Student: The target is the 2'-5' RNA ligase of Brachybacterium sp. UMB0905, or possibly one domain of it: MMESGDQLTETVLLLAVPAAEPVVRQHRRELDRSAADGIPAHLTVVYPFKPLEEISEADHERLARIGREHVCLHVEGIRTAWFGDQVLFVEVKAPEEVHALTLDVASAFPEHPPYSGDVPLAQIVPHLTVGAGAPVAALRTAARAVDGALPFSQEVRAMELWAGPPVEGRAQPARWSRVRSYALGS

The starting binder is a 125-residue nanobody, numbered sequentially along its chain: QVQLQESGGGTVQPGGSLKLSCSAAPESISSFFSVGWFRQAPGQEREFVAGILRVIGYTYYADSVKGRFTISRDNAMNAVYLQMNSVKAEDTAVYYCAASEKNRTLTDPEGYDYWGQGTQVTVSS

Where do they meet?

Tutor: The site is mostly strands and loops. It takes in the target's W82 to V87, the region from Y115 to H127, and A132 and G133. The binder's CDR2 lies against F83, Q86 and V87, while its CDR3 hydrogen-bonds to D85 and the nearby backbone. All the structures here are computed, and every verdict on binding comes from a prediction of the interface, not a measurement.

Student: Take Y58F. In CDR2, Y58 rests on the target's Q86 and V87 and hydrogen-bonds to the backbone of G133. What happens?

Tutor: Predicted affinity rises, and this mutant becomes the current lead. F58 keeps Q86 and V87 and adds packing against A132 and G133, while the binder's Y60 also reaches G133. Without the hydroxyl, the ring may settle more closely, apparently outweighing the lost bond.

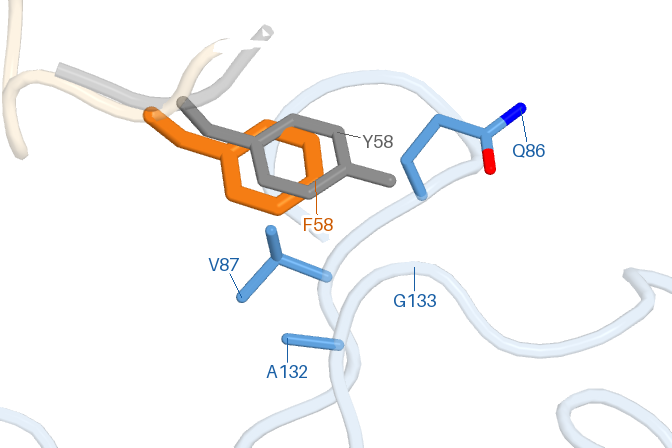
Y58F beside target residues Q86, V87, A132 and G133, with the old side chain gray, the new one orange and the target's residues blue. These views use one predicted model apiece and draw its polar contacts as dashes; the discussion ignores those that don't recur across predictions.

Student: What about F58I/T105Y? F58 has those four partners, and T105 in CDR3 touches the target's D85 and hydrogen-bonds to it.

Tutor: That is a large predicted loss. No reliable bound structure emerges, so there are no new contacts to read. Isoleucine may cover less surface than the ring, or tyrosine may crowd D85; the pair doesn't tell us which.

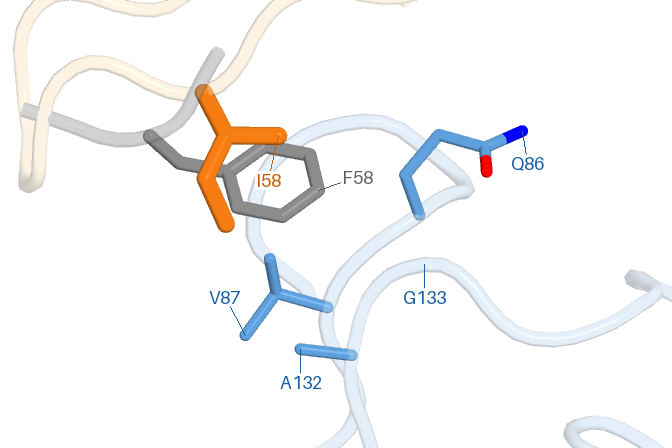
F58I with the target's Q86, V87, A132 and G133.

Student: And L53K/F58I? L53, also in CDR2, sits against the target's F83.

Tutor: It underperforms badly in silico, again without a dependable placement. Lysine brings a charge to a hydrophobic contact, which is probably costly. But F58I is common to both mutants, so it could account for either result.

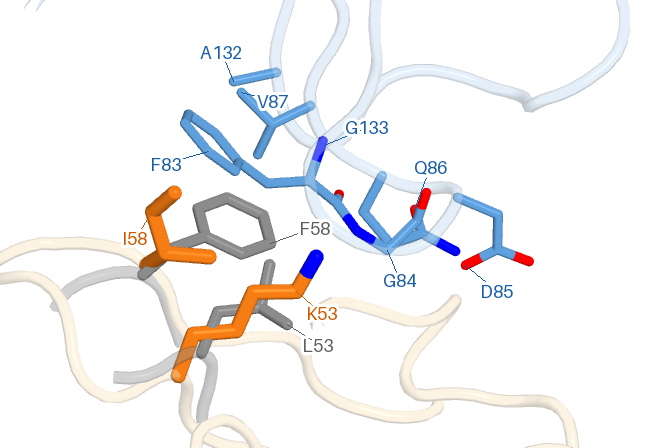
L53K/F58I laid onto the earlier design's pose, with the target's F83 to V87, A132 and G133.

Student: R54 in CDR2 hydrogen-bonds to the target's Q123. How does R54Y fare?

Tutor: Predicted binding is essentially unchanged, and the current lead stays. Y54 gives up the bond and only grazes the target's D118 and V119. That suggests the link to Q123 contributes little.

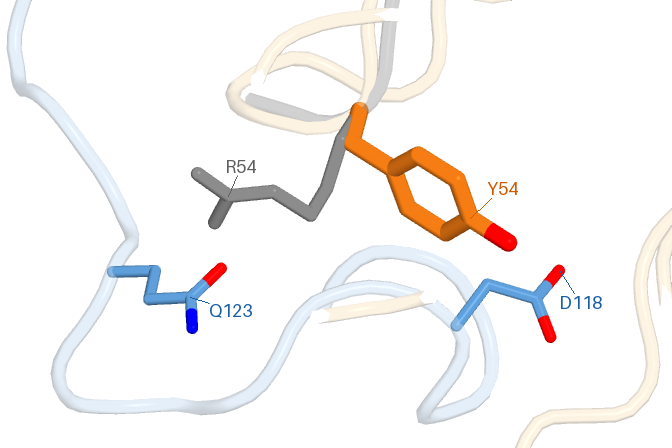
R54Y near the target's D118 and Q123.

Student: How about N103I? In CDR3, N103 hydrogen-bonds to the backbone of the target's W82 and G84 and leans on F83.

Tutor: Predicted affinity falls sharply, and the binder has no convincing position on the target. This swap comes alone, so it is informative. An asparagine amide can both donate and accept hydrogen bonds, while isoleucine's side chain does neither. Those backbone bonds probably anchor CDR3.

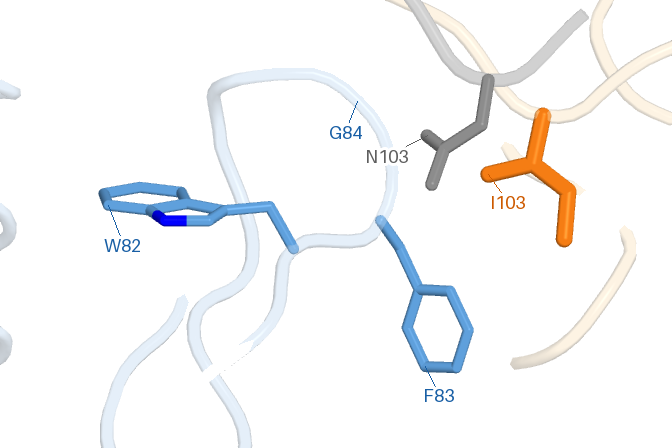
N103I with the target's W82, F83 and G84.

Student: What does R104G/T105S do? R104 only brushes the target's G84 and D85, and T105 bonds to and packs against D85.

Tutor: It gives a predicted gain and becomes the current lead. G104 is just as marginal a contact, and S105 keeps the hydrogen bond without the packing. Smaller residues may let the loop fit more easily, but the contacts show no clear cause, and neither swap can be credited alone.

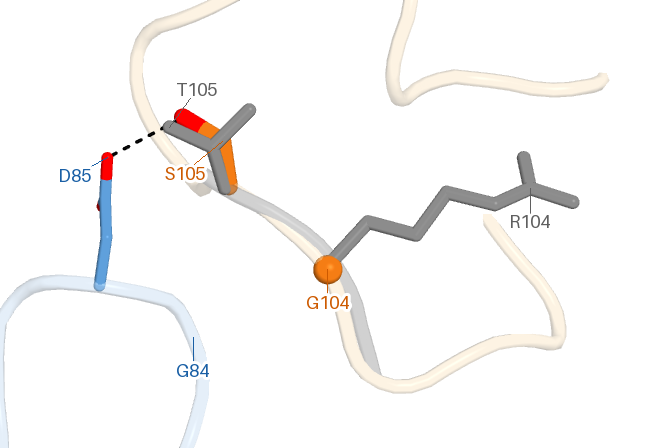
R104G/T105S beside the target's G84 and D85.

Student: Consider L53V/V55W in CDR2. Here L53 lies on the target's F83 and G84, and V55 on F83 and V125.

Tutor: The pair is expected to hurt. V53 hardly reaches F83, and W55 lies against Q123 instead of its old partners. The binder's F33 picks up F83, but that seemingly doesn't make up for two aliphatic side chains drawing away from the ring. We keep the current lead.

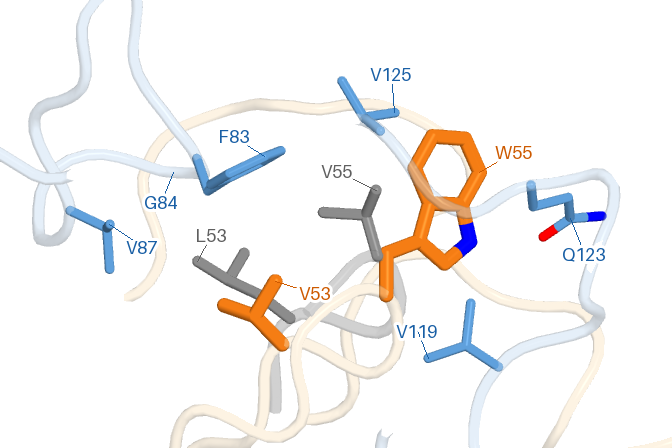
L53V/V55W with the target's F83, G84, V87, V119, Q123 and V125.

Student: In the current lead, L106 of CDR3 only skims the target's D85 and Q86. What comes of L106G?

Tutor: Predicted binding is reduced. G106 just grazes D85, and although F33 again meets F83, S105 loses its bond to D85 and Y60 its contact with G133. The leucine may hold neighboring residues in place, which glycine, flexible and lacking a side chain, would do poorly.

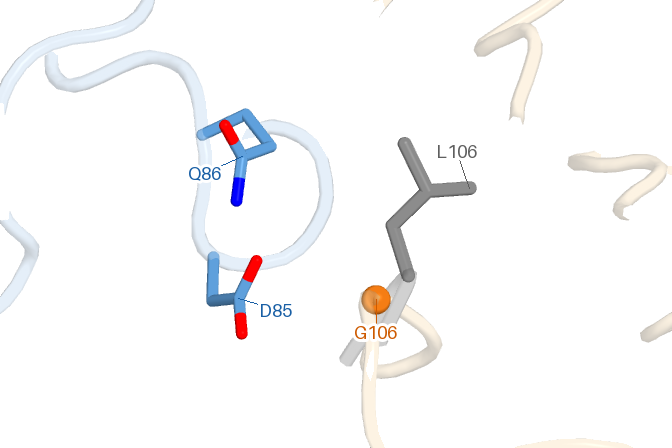
L106G next to the target's D85 and Q86.

Student: And Y60Q? Y60 in CDR2 packs against the target's Q86 and G133.

Tutor: This mutant underperforms in silico. Q60 makes only slight contact with Q86, and the binder's F58 loses G133. A broad ring probably covers this patch better than a narrow, flexible polar chain, even though Q86 is itself polar.

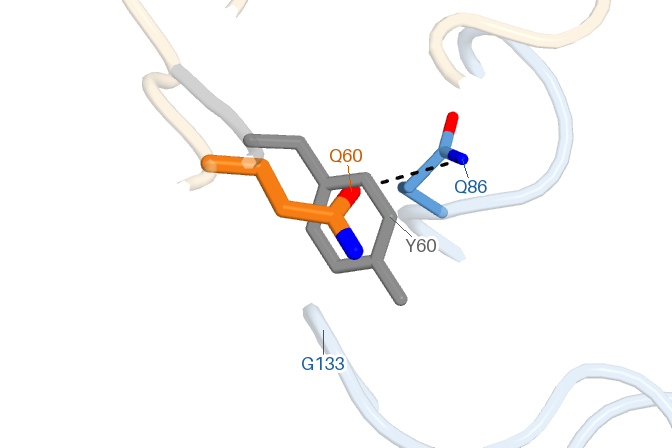
Y60Q with the target's Q86 and G133.

Student: What of F58Y/S105P? F58 covers the target's Q86, V87, A132 and G133, and S105 hydrogen-bonds to D85.

Tutor: The result is a predicted loss. Y58 keeps the first three and regains its bond to the G133 backbone, and the binder's I56 adds contact with Y115. P105 touches D85 but cannot donate a hydrogen bond. Either swap could be responsible: we have already seen phenylalanine favored at 58, and proline also stiffens the loop.

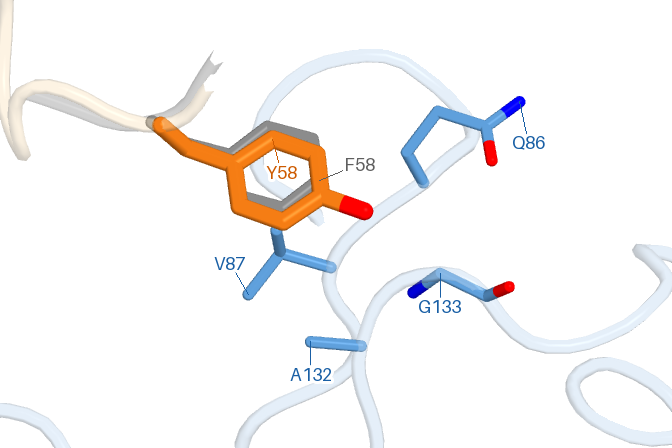
F58Y beside the target's Q86, V87, A132 and G133.

Student: Suppose S105H comes alone, replacing that serine bonded to D85.

Tutor: Predicted affinity drops. H105 both bonds to D85 and packs against it, yet the binder's framework residue R73 loses contact with the target's D118. The larger side chain may nudge the whole binder, so keeping the hydrogen bond doesn't seem sufficient.

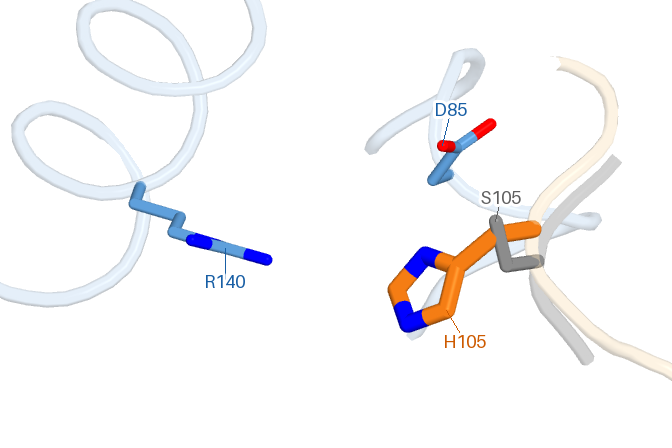
S105H with the target's D85 and R140.

Student: How does I29F/G57S do? I29 in CDR1 has no lasting contact with the target, and G57 in CDR2 only brushes V119.

Tutor: It outperforms the current lead in silico and takes its place. F29 stays off the target, while S57 packs against Y115 and hydrogen-bonds to D118. F33 gains F83, though V55 loses V125 and F58 loses G133. Serine's new contacts are a plausible reason, but F29 could also help by shaping CDR1.

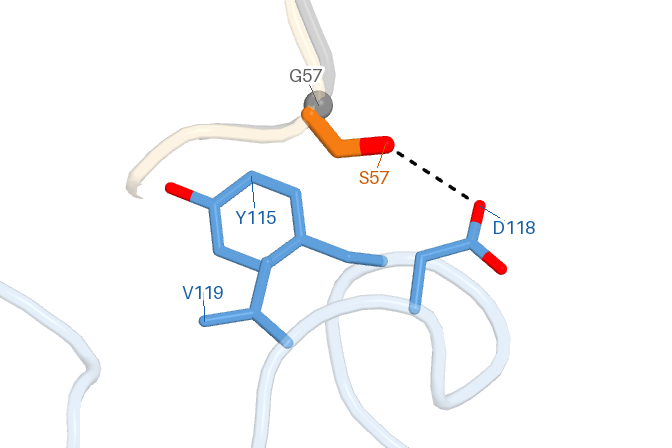
G57S among the target's Y115, D118 and V119.

Student: S31 in CDR1 has no stable partner on the target. What about S31R?

Tutor: Predicted binding stays about level, so the swap isn't kept. R31 finds no partner either, and its charge presumably faces solvent.

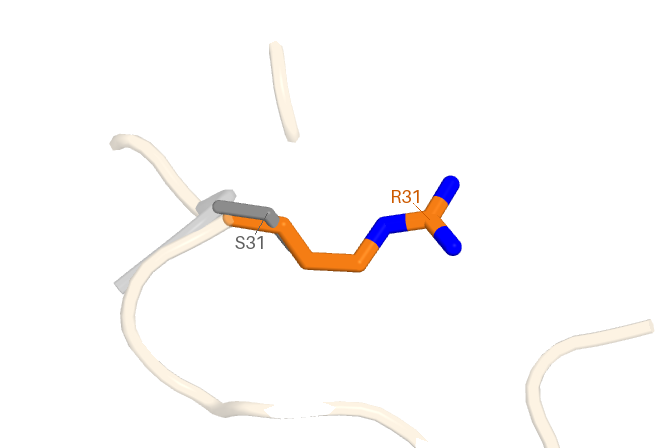
S31R, with no target residue close enough to be drawn.

Student: And S57D/T107K? S57 has the target's Y115 and D118, while T107 in CDR3 is now just at the edge of D85 and Q86.

Tutor: These swaps are expected to hurt. D57 still touches Y115, but puts a negative charge near D118 where serine offered a hydrogen bond. K107 merely skims Q86. Repulsion is the likeliest explanation, though the lysine may contribute.

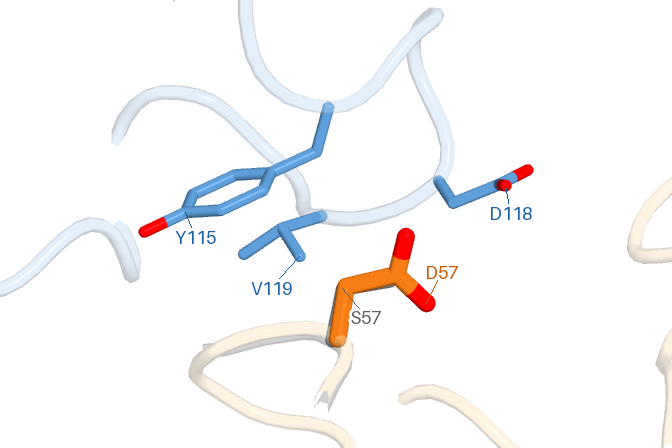
S57D with the target's Y115, D118 and V119.

Student: What happens with S100K? In CDR3, S100 makes no sustained contact with the target.

Tutor: There is no real predicted change, and the current lead stands. K100 also stays clear of the target. Y60 loses its contact with G133, which suggests that this particular contact is dispensable.

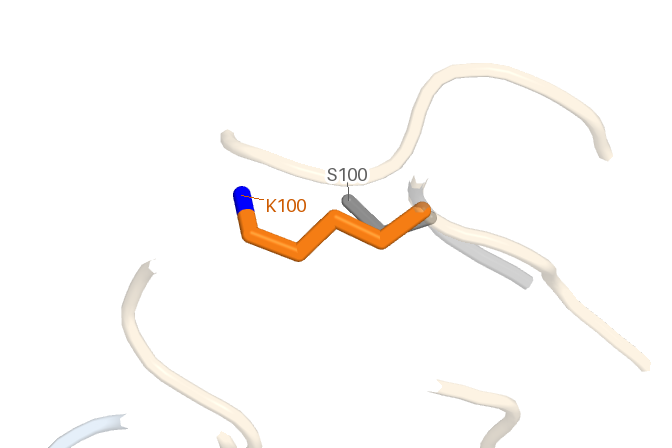
S100K, with no target residue near enough to be shown.

Student: How about L53I, at the leucine resting on the target's F83?

Tutor: The two perform about equally in silico, so leucine stays. I53 still packs against F83, as might be expected of a hydrophobic residue of the same size. S57 loses its bond to D118 at no evident cost, a caution against crediting that bond alone for the earlier gain.

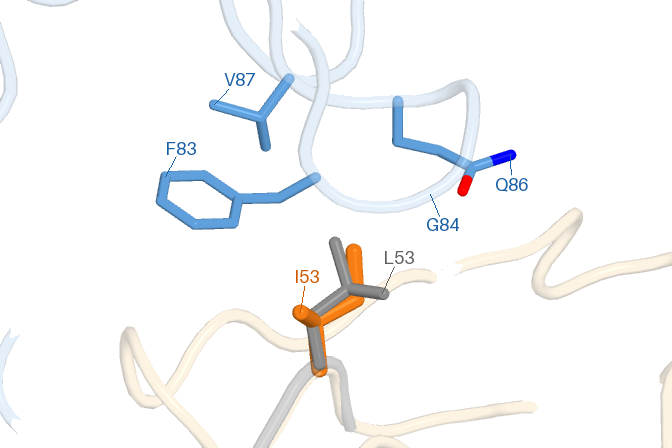
L53I with the target's F83, G84, Q86 and V87.

Student: And L53E/Y60K? L53 is on the target's F83, and Y60 on Q86 and G133.

Tutor: Predicted binding is greatly reduced, with no trustworthy complex to inspect. Both swaps replace a packing side chain with a charged one, which would probably rather stay in water. Their shares can't be separated.

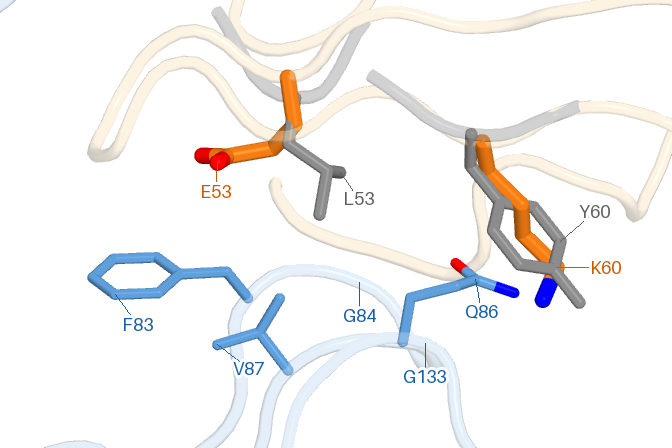
L53E/Y60K laid onto the earlier design's pose, with the target's F83, G84, Q86, V87 and G133.

Student: What about I56F/N103V? I56 in CDR2 lies against the target's F83 and V87, and N103 bonds to the backbone of W82 and G84.

Tutor: Predicted affinity falls steeply, and the binder's placement is uncertain. Valine, like isoleucine earlier, cannot make asparagine's side-chain bonds, which may be explanation enough. That leaves open whether phenylalanine fits at 56.

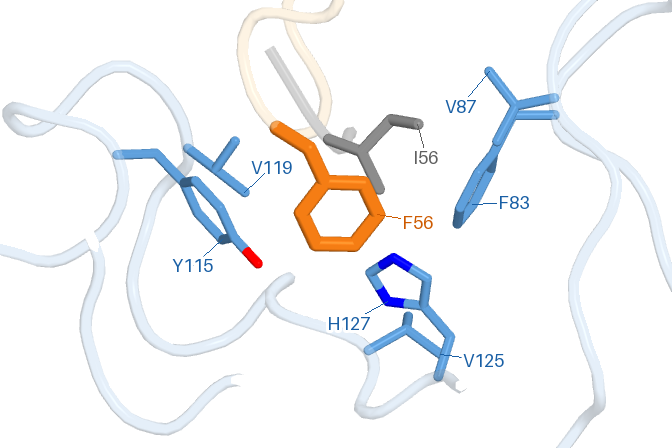
I56F among the target's F83, V87, Y115, V119, V125 and H127.

Student: Which design comes out best overall?

Tutor: The one carrying I29F/G57S/Y58F/R104G/T105S. Its predicted binding is far better than the starting design's, and its interface is modelled with confidence. Its sequence is: QVQLQESGGGTVQPGGSLKLSCSAAPESFSSFFSVGWFRQAPGQEREFVAGILRVISFTYYADSVKGRFTISRDNAMNAVYLQMNSVKAEDTAVYYCAASEKNGSLTDPEGYDYWGQGTQVTVSS

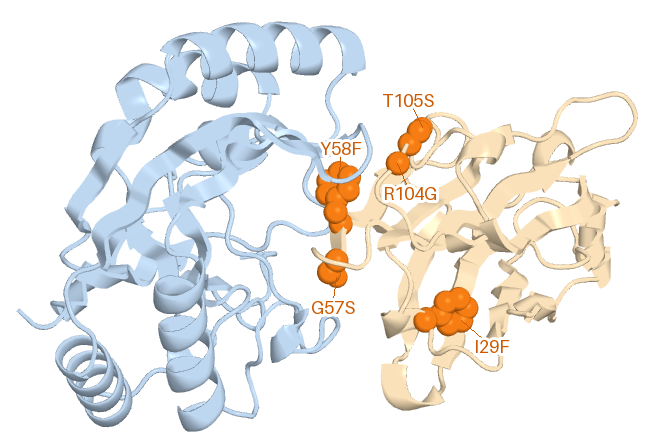
The whole final complex, with the target pale blue, the binder pale orange and the side chains that differ from the start as orange spheres.

Student: So what does this target want from a binder?

Tutor: The predictions favor hydrophobic cover for the target's F83 and V87. The binder's F33, L53, V55 and I56 surround F83, with isoleucine serving as well as leucine at 53. They also favor aromatic rings at binder positions 58 and 60 over the target's Q86, with phenylalanine ahead of tyrosine at 58.

In CDR3, they favor asparagine at 103, bonded to the target's W82 and G84 backbone, a small hydrogen-bond donor such as serine at 105 facing D85, and leucine at 106 beside Q86. A small, neutral polar residue at 57 seems to suit the target's Y115 and D118, where the framework's R73 and N75 also bond to the D118 backbone. Binder positions 31, 54 and 100 each tolerate the swap tried.

The predictions argue against aliphatic residues at 103, histidine at 105, glycine at 106 and glutamine at 60. Less certainly, because these come only in paired swaps, they discourage charges at 53 or 60, losing the ring at 58, and an acidic residue next to the target's D118.